# Mutating a minibinder against (4S)-4-hydroxy-5-phosphonooxypentane-2,3-dione isomerase

The target is bacterial (4S)-4-hydroxy-5-phosphonooxypentane-2,3-dione isomerase.

Target sequence: MIVTLAFLDIKPESIDDFIAASRANAEASRQEPGVTRFDLTRQLDVPTNFTLVEEYQDVDAVEAHRTTDHYLTWKAAVEPMQATPRHSHRYEIL

Starting binder: SLDELSPEERAKFLVILMIALAEVNRENPGVRLSYSEVFRYFRENPEEFAELLKENRKKSREEFEKEMKKFLEKVLKEVEEERKRKENQ

The two are predicted to dock like this:
């Protein structure tokens, strides 16, 4: 089991569009056979900061996700919404 | 084409597409329309794509989403017919 946490800081004017696009992407991502969790979360005390909490069966599923049309479309849609470059880290569940 | 849109217009269009396609696929779980099929349809039907943008680009997001959903329902029907023809080859 692999966990990916992706951290995004979103321009205030783009928050509604970011949430809508990211919810559509999460819905599509949960249909991927190797994806076991895909949640959009918002930081409670900094409401422009979001974290995608993603869980995959293995590293191959992580790589497969990054080739999907819904991921690539989401990436293209949300990059202009980001106040700073997003970053992510991959974790192994022990 | 999408290349003729400003970056801001392109981002708005992609959000509208993502929302509408998710709704169409929720309502049609057995047939699911892919993004690649939608983008191919736009490339093969540039006049229809241009008319969709012309009629909707000044509308609210919610209004454009409804029109995009109607458009994608049409695309889904055409893609289903294409899939049936390929299955019979």
């Amino acid at each position: 089991m692999i966990v990916t946490l992706a951290f995004l800081d979103i321009k205030p004017e783009s928050i509604d569009d970011f949430i809508a696009a990211s919810r559509a992407n999460a819905e599509a991502s949960r249909q991927e056979p190797g994806v076991t969790r895909f949640d959009l979360t918002r930081q409670l005390d900094v409401p422009t900061n979001f974290t995608l909490v993603e869980e995959y069966q293995d590293v191959d599923a992580v790589e497969a996700h990054r080739t999907t049309d819904h991921y690539l479309t989401w990436k293209a849609a949300v990059e202009p919404m980001q106040a700073t470059p997003r970053h992510s880290h991959r974790y192994e569940i022990l | 084409s999408l290349d003729e849109l400003s970056p801001e217009e392109r981002a708005k269009f992609l959000v509208i597409l993502m929302i509408a396609l998710a709704e169409v696929n929720r309502e049609n779980p057995g047939v699911r329309l892919s993004y690649s099929e939608v983008f191919r349809y736009f490339r093969e039907n540039p006049e229809e794509f241009a008319e969709l943008l012309k009629e909707n680009r000044k509308k609210s997001r919610e209004e454009f989403e409804k029109e995009m959903k109607k458009f994608l329902e049409k695309v889904l029907k055409e893609v289903e017919e294409e899939r049936k023809r390929k299955e019979n080859q």

All structures and binding effects here are computed, and none has been tested experimentally.

## Ala22 to Trp, Tyr35 to Leu

Introduced into the starting binder, Ala22 to Trp and Tyr35 to Leu produce a large loss in predicted binding. In the parent, Ala22 in helix 1 lies against target Ala24, and Tyr35 in helix 2 covers target Asp69, His70 and Thr73. The mutant has no reliable placement, perhaps through crowding at 22 or lost aromatic packing at 35, and is dropped.

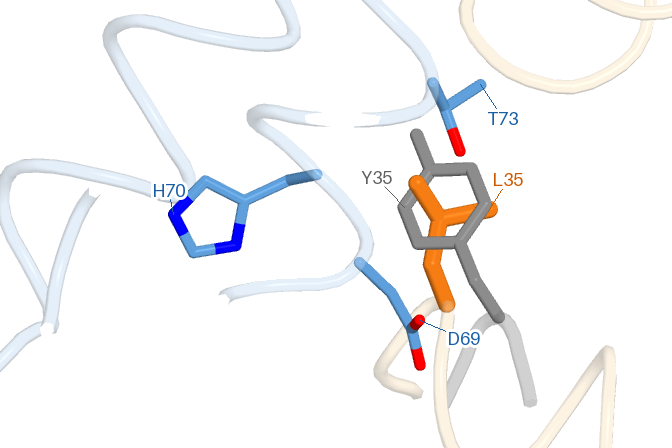
Tyr35 to Leu near target Asp69, His70 and Thr73, with the old side chain gray, the new one orange and target residues blue. The close-ups each come from a single predicted structure, whose polar contacts are dashed; the text follows the consensus of the predictions, so the two can differ.

## Tyr35 to Lys, Ser36 to Tyr

With Tyr35 to Lys and Ser36 to Tyr, the binder is predicted to badly underperform the parent. These mutations remove the ring at 35 and enlarge Ser36, which has a backbone hydrogen bond with target Asp69. Either could explain the uncertain docking, and the parent stays.

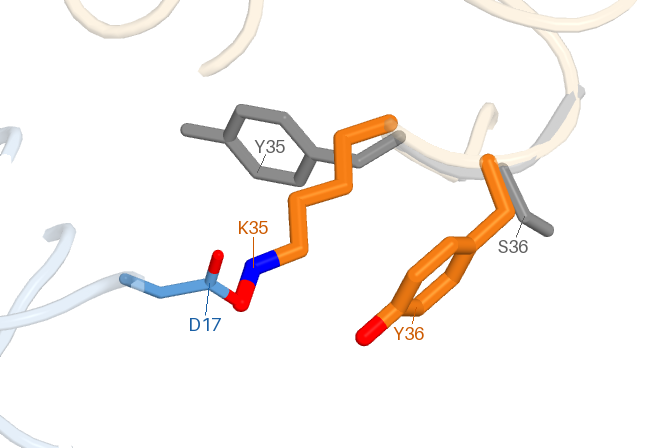
Tyr35 to Lys and Ser36 to Tyr with target Asp17, the old binder overlaid on the new pose.

## Leu14 to Tyr, Met18 to Arg

For Leu14 to Tyr with Met18 to Arg, the model expects binding to fall steeply. In helix 1, Leu14 meets target Ala76 and Ala77, while Met18 nestles among target Ala21, Asn25, Thr73 and Trp74. This largely nonpolar patch plausibly resists extra bulk or buried charge. No dependable complex emerges, and neither mutation is kept.

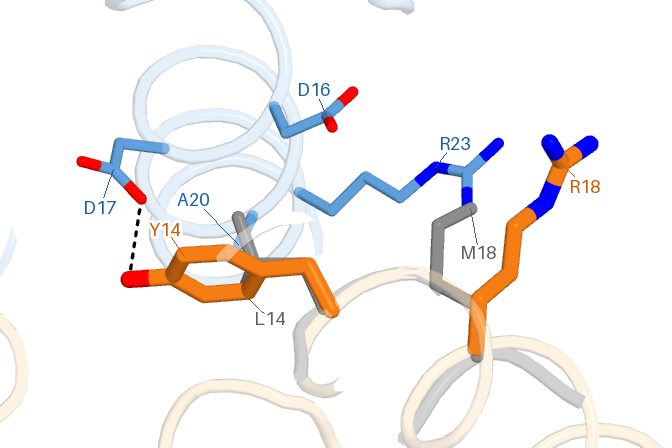
Leu14 to Tyr and Met18 to Arg with target Asp16, Asp17, Ala20 and Arg23, the old binder overlaid on the new pose.

## Ser36 to Tyr, Arg61 to Asn

Ser36 to Tyr with Arg61 to Asn sends predicted affinity sharply down. Arg61 in helix 4 forms a salt bridge with target Asp17, which short, neutral Asn cannot reproduce. Tyr36 may also disturb the approach to target Asp69. The mutant's position is unresolved, and the parent stands.

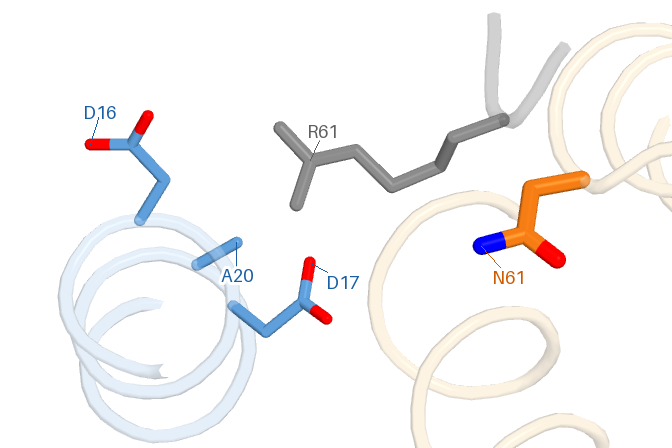
Arg61 to Asn with target Asp16, Asp17 and Ala20.

## Met18 to Trp, Arg26 to His

With Met18 to Trp and Arg26 to His, affinity is estimated to be far lower than the parent's. Rigid Trp may not fit where Met18 meets target Ala21 and Trp74, and His is unlikely to preserve the salt bridge from Arg26 in helix 1 to target Glu27. The mutant docks unconvincingly and is discarded.

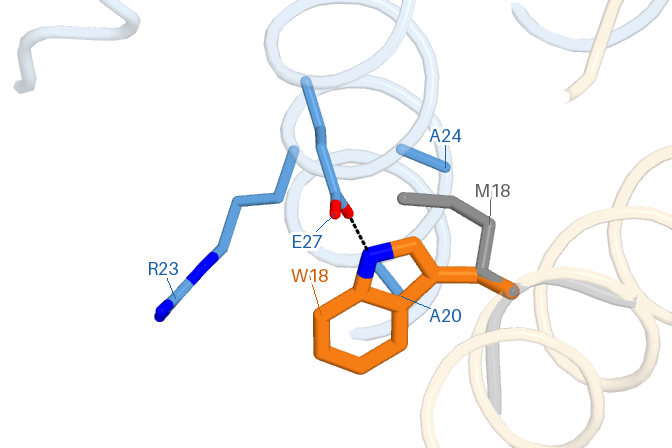
Met18 to Trp with target Ala20, Arg23, Ala24 and Glu27, the old binder overlaid on the new pose.

## Ile19 to Val, Ala22 to Asp

Introduced together, Ile19 to Val and Ala22 to Asp produce a gain in predicted binding. In helix 1, Val19 keeps the contact with target Ala20, while Asp22 retains target Ala24 and also reaches Glu27. Contact between acidic side chains does not readily explain a gain, and neither mutation can be credited alone. This mutant becomes the parent.

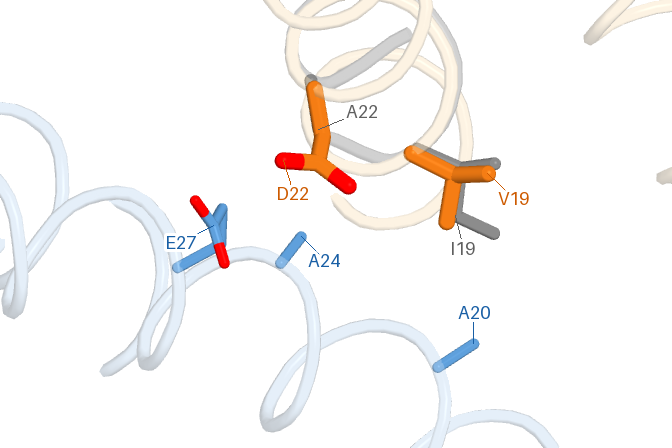
Ile19 to Val and Ala22 to Asp with target Ala20, Ala24 and Glu27.

## Asp22 to Phe, Arg32 to Asn

Carrying Asp22 to Phe and Arg32 to Asn, the binder falls far behind the parent in predicted binding. Asp22 rests against target Ala24 and Glu27, whereas loop residue Arg32 only grazes target Ala28 and Gln31. Crowding by Phe is plausible, but there is no trustworthy pose to confirm it. Both mutations are dropped.

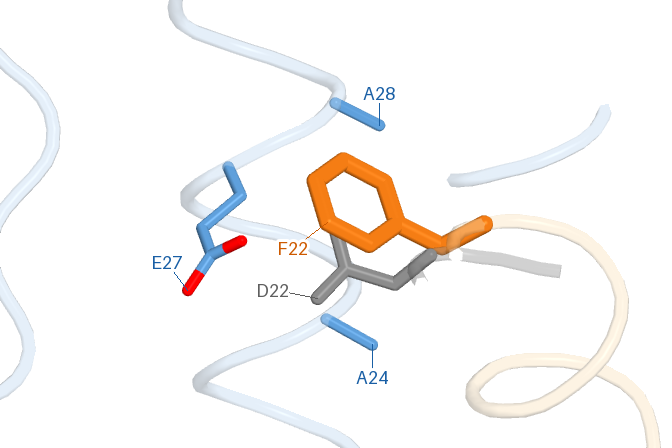
Asp22 to Phe with target Ala24, Glu27 and Ala28.

## Arg32 to Gln, Tyr35 to Phe

For Arg32 to Gln with Tyr35 to Phe, binding is expected to drop greatly. Gln32 makes no lasting contact. Phe35, lacking the hydroxyl, keeps target Asp69 and His70 but trades Thr73 for Ala28. Binder Met18 gains target Ala24 and binder Phe39 gains target Asp69, yet Asp22 leaves target Glu27 and Ser36 loses its backbone hydrogen bond. The hydroxyl may help seat helix 2, though it is not tested alone. The parent stays.

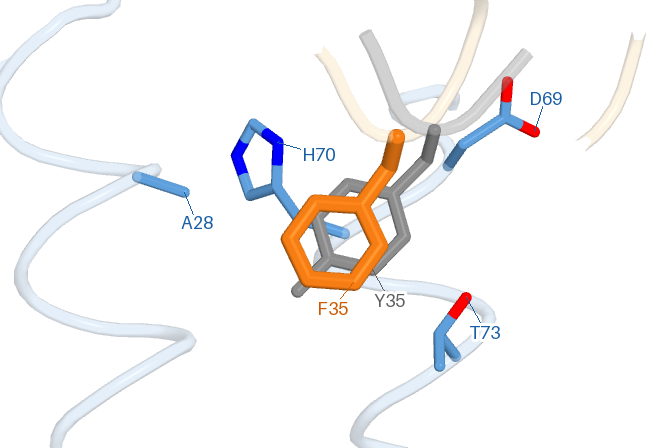
Tyr35 to Phe with target Ala28, Asp69, His70 and Thr73.

## Val19 to Trp

Val19 to Trp moves predicted affinity up. Val19 sits against target Ala20, whereas Trp19 merely brushes target Ala24, so the benefit may be indirect. Binder Ser36 exchanges its backbone hydrogen bond with target Asp69 for another hydrogen bond to that residue, binder Phe39 also settles against it, and binder Asp22 loses target Glu27. Trp19 is carried forward.

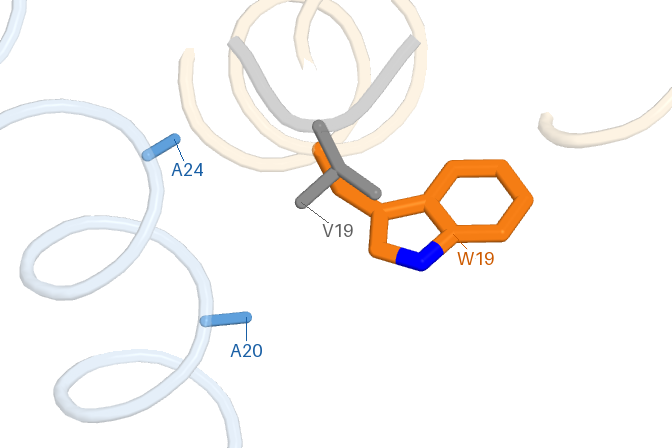
Val19 to Trp with target Ala20 and Ala24.

## Val15 to Leu, Asp22 to Leu

The estimated affinity with Val15 to Leu and Asp22 to Leu is much lower than the parent's. Val15 in helix 1 touches target Asp17, and Asp22 touches target Ala24. Bulkier side chains could push this helix away, although the modelled arrangement is too uncertain to tell. Neither is kept.

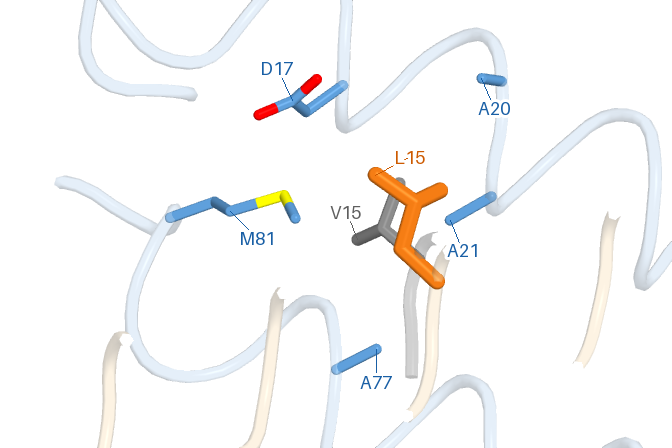
Val15 to Leu with target Asp17, Ala20, Ala21, Ala77 and Met81.

## Val15 to Met

Introduced alone, Val15 to Met produces a large loss in predicted binding. Replacing the compact side chain against target Asp17 is enough to leave the binder without a credible pose. The site probably suits short, branched Val better than a longer chain, and Val15 stays.

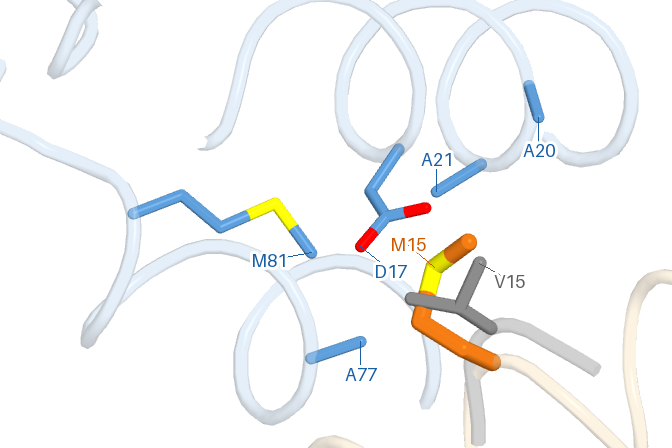
Val15 to Met with target Asp17, Ala20, Ala21, Ala77 and Met81.

## Pro7 to Glu, Phe39 to Trp

With Pro7 to Glu and Phe39 to Trp, the binder is predicted to outperform the parent. Glu7 in helix 1 leans on target Pro80, which Pro7 scarcely reaches. Trp39 in helix 2 preserves the packing against target Asp69 and adds a hydrogen bond to target Thr73, presumably through the ring NH that Phe lacks. Both mutations enter the parent.

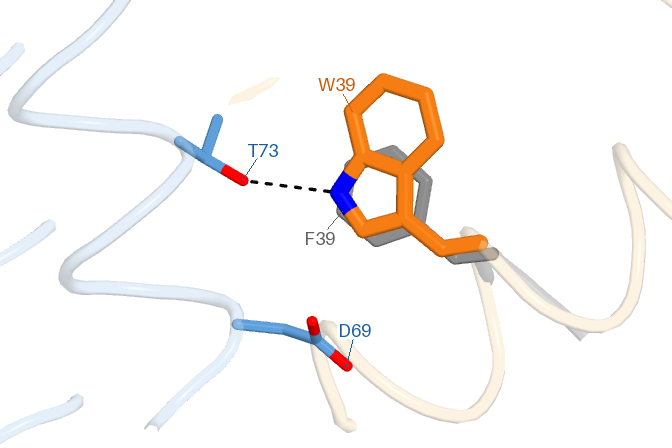
Phe39 to Trp with target Asp69 and Thr73.

## Met18 to Thr, Asp22 to Ile

For Met18 to Thr with Asp22 to Ile, the model expects binding to fall sharply. The parent's Met18 spans target Ala21, Ala24, Asn25, Thr73 and Trp74. Thr is probably too short to do so, and Ile22 may crowd target Ala24. The mutant finds no clear binding mode and is set aside.

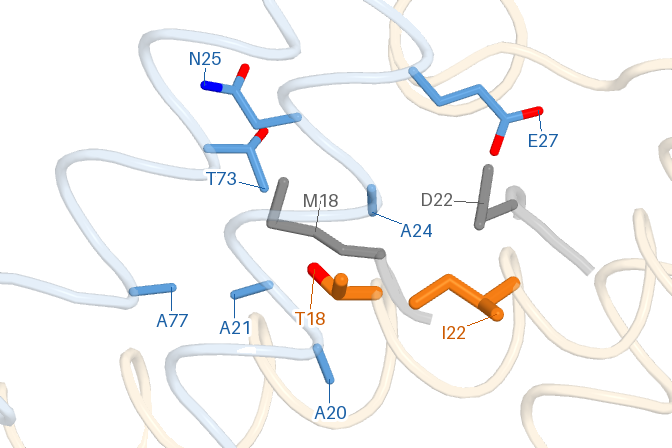
Met18 to Thr and Asp22 to Ile with target Ala20, Ala21, Ala24, Asn25, Glu27, Thr73 and Ala77.

## Val15 to Arg, Ser36 to Lys

Val15 to Arg with Ser36 to Lys takes predicted affinity far down. Val15 contacts target Asp17 and Ser36 hydrogen bonds to target Asp69, so positive charges might seem suitable. Yet the mutant cannot be placed reliably, suggesting that size outweighs charge at one or both sites. The parent stands.

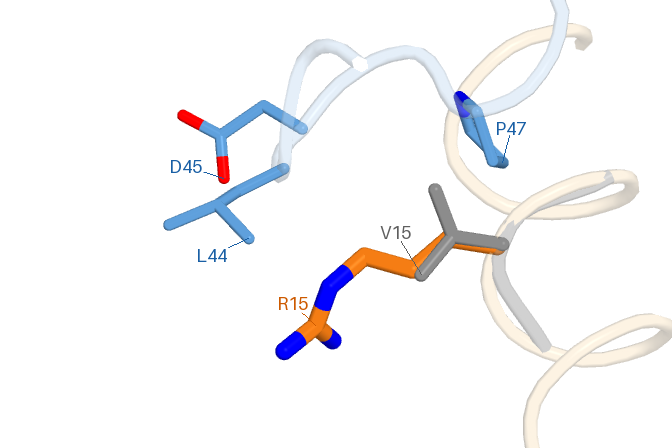
Val15 to Arg with target Leu44, Asp45 and Pro47, the old binder overlaid on the new pose.

## Trp39 to His

The Trp39 to His mutant's affinity is estimated to be lower than the parent's. Like Trp, His lies against target Asp69 and hydrogen bonds to target Thr73, so the contacts do not explain the loss. The broader Trp ring may cover more surface, and it is retained.

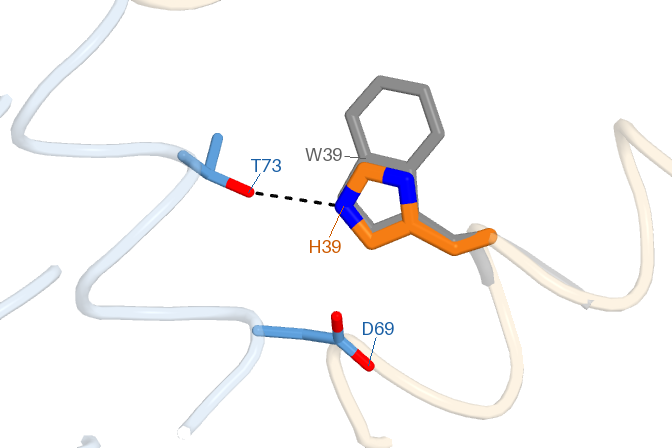
Trp39 to His with target Asp69 and Thr73.

## Met18 to Trp

On its own, Met18 to Trp produces a severe loss in predicted binding. Flexible Met fits among target Ala21, Ala24, Asn25, Thr73 and Trp74, whereas Trp yields no well-defined complex. The ring is probably too bulky for this space, and Met18 stays.

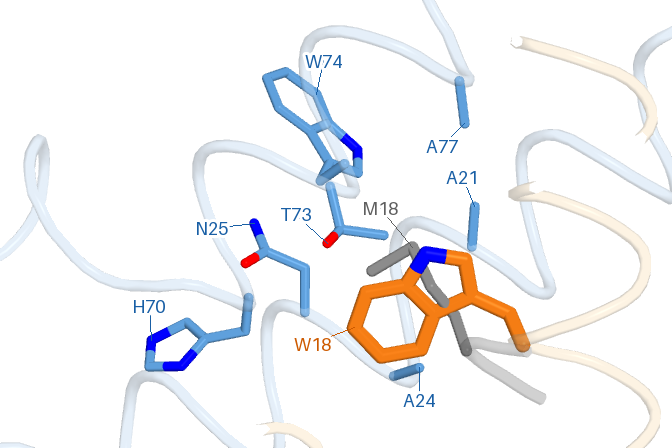
Met18 to Trp with target Ala21, Ala24, Asn25, His70, Thr73, Trp74 and Ala77.

## Glu7 to Pro

With Glu7 to Pro, the binder is predicted to perform much like the parent. Steady contact with target Pro80 disappears at no evident cost, which points to Trp39 as the source of the earlier paired gain. The parent keeps Glu7.

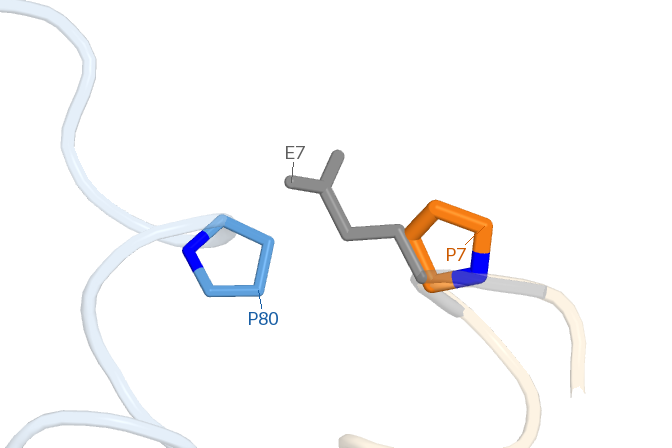
Glu7 to Pro with target Pro80.

## Tyr35 to Arg, Arg61 to Ser

For Tyr35 to Arg with Arg61 to Ser, binding is expected to fall drastically. The mutant gives up both the ring against target Ala28, Asp69, His70 and Thr73 and the charge paired with target Asp17. Either loss could account for its uncertain placement, and it is dropped.

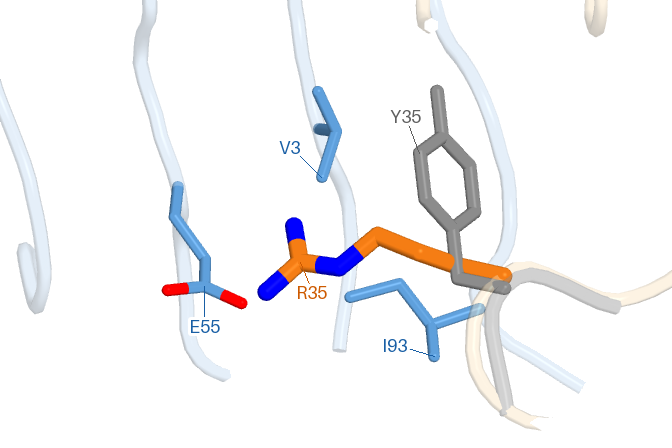
Tyr35 to Arg with target Val3, Glu55 and Ile93, the old binder overlaid on the new pose.

## Ile19 to Trp, Ala22 to Asp, Pro7 to Glu and Phe39 to Trp combined

The best design carries these four mutations. Its interface is modelled with confidence, and its predicted binding is far better than the starting binder's.

Final binder: SLDELSEEERAKFLVILMWALDEVNRENPGVRLSYSEVWRYFRENPEEFAELLKENRKKSREEFEKEMKKFLEKVLKEVEEERKRKENQ

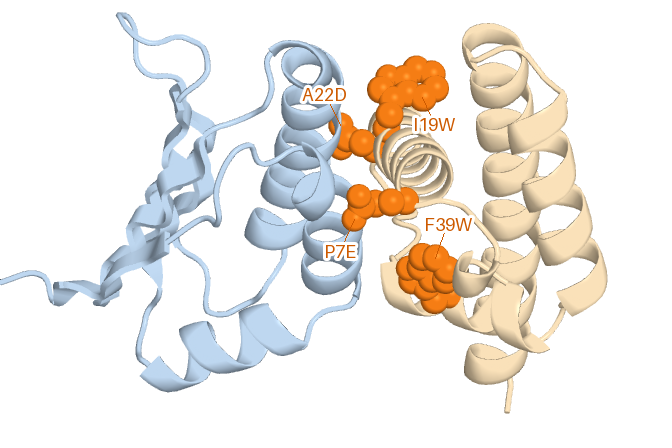
The final complex, with the target pale blue, the binder pale orange and side chains that differ from the start as orange spheres.

## What the predictions favor

The predictions favor a close fit of binder helix 1 against the target's alanine-rich helices: Leu14 against Thr73, Ala76 and Ala77, compact Val15 against Asp17, flexible Met18 between Ala21 and Trp74, and a small residue such as Asp22 against Ala24. Trp is favored at binder position 19 despite little direct contact, while position 7 accepts Glu or Pro.

Around target Asp69 and Thr73, they favor aromatic Tyr35, small hydrogen-bonding Ser36 and a large ring with a hydrogen-bond donor, Trp39. Binder Arg61 supplies a positive partner for target Asp17.

The clearest things to avoid in the binder are Met at 15, Trp at 18 and, less severely, His at 39. Large hydrophobic residues at 22 and the replacements tried at 14, 35, 36 and 61 also look unfavorable, though that evidence comes only from paired mutations.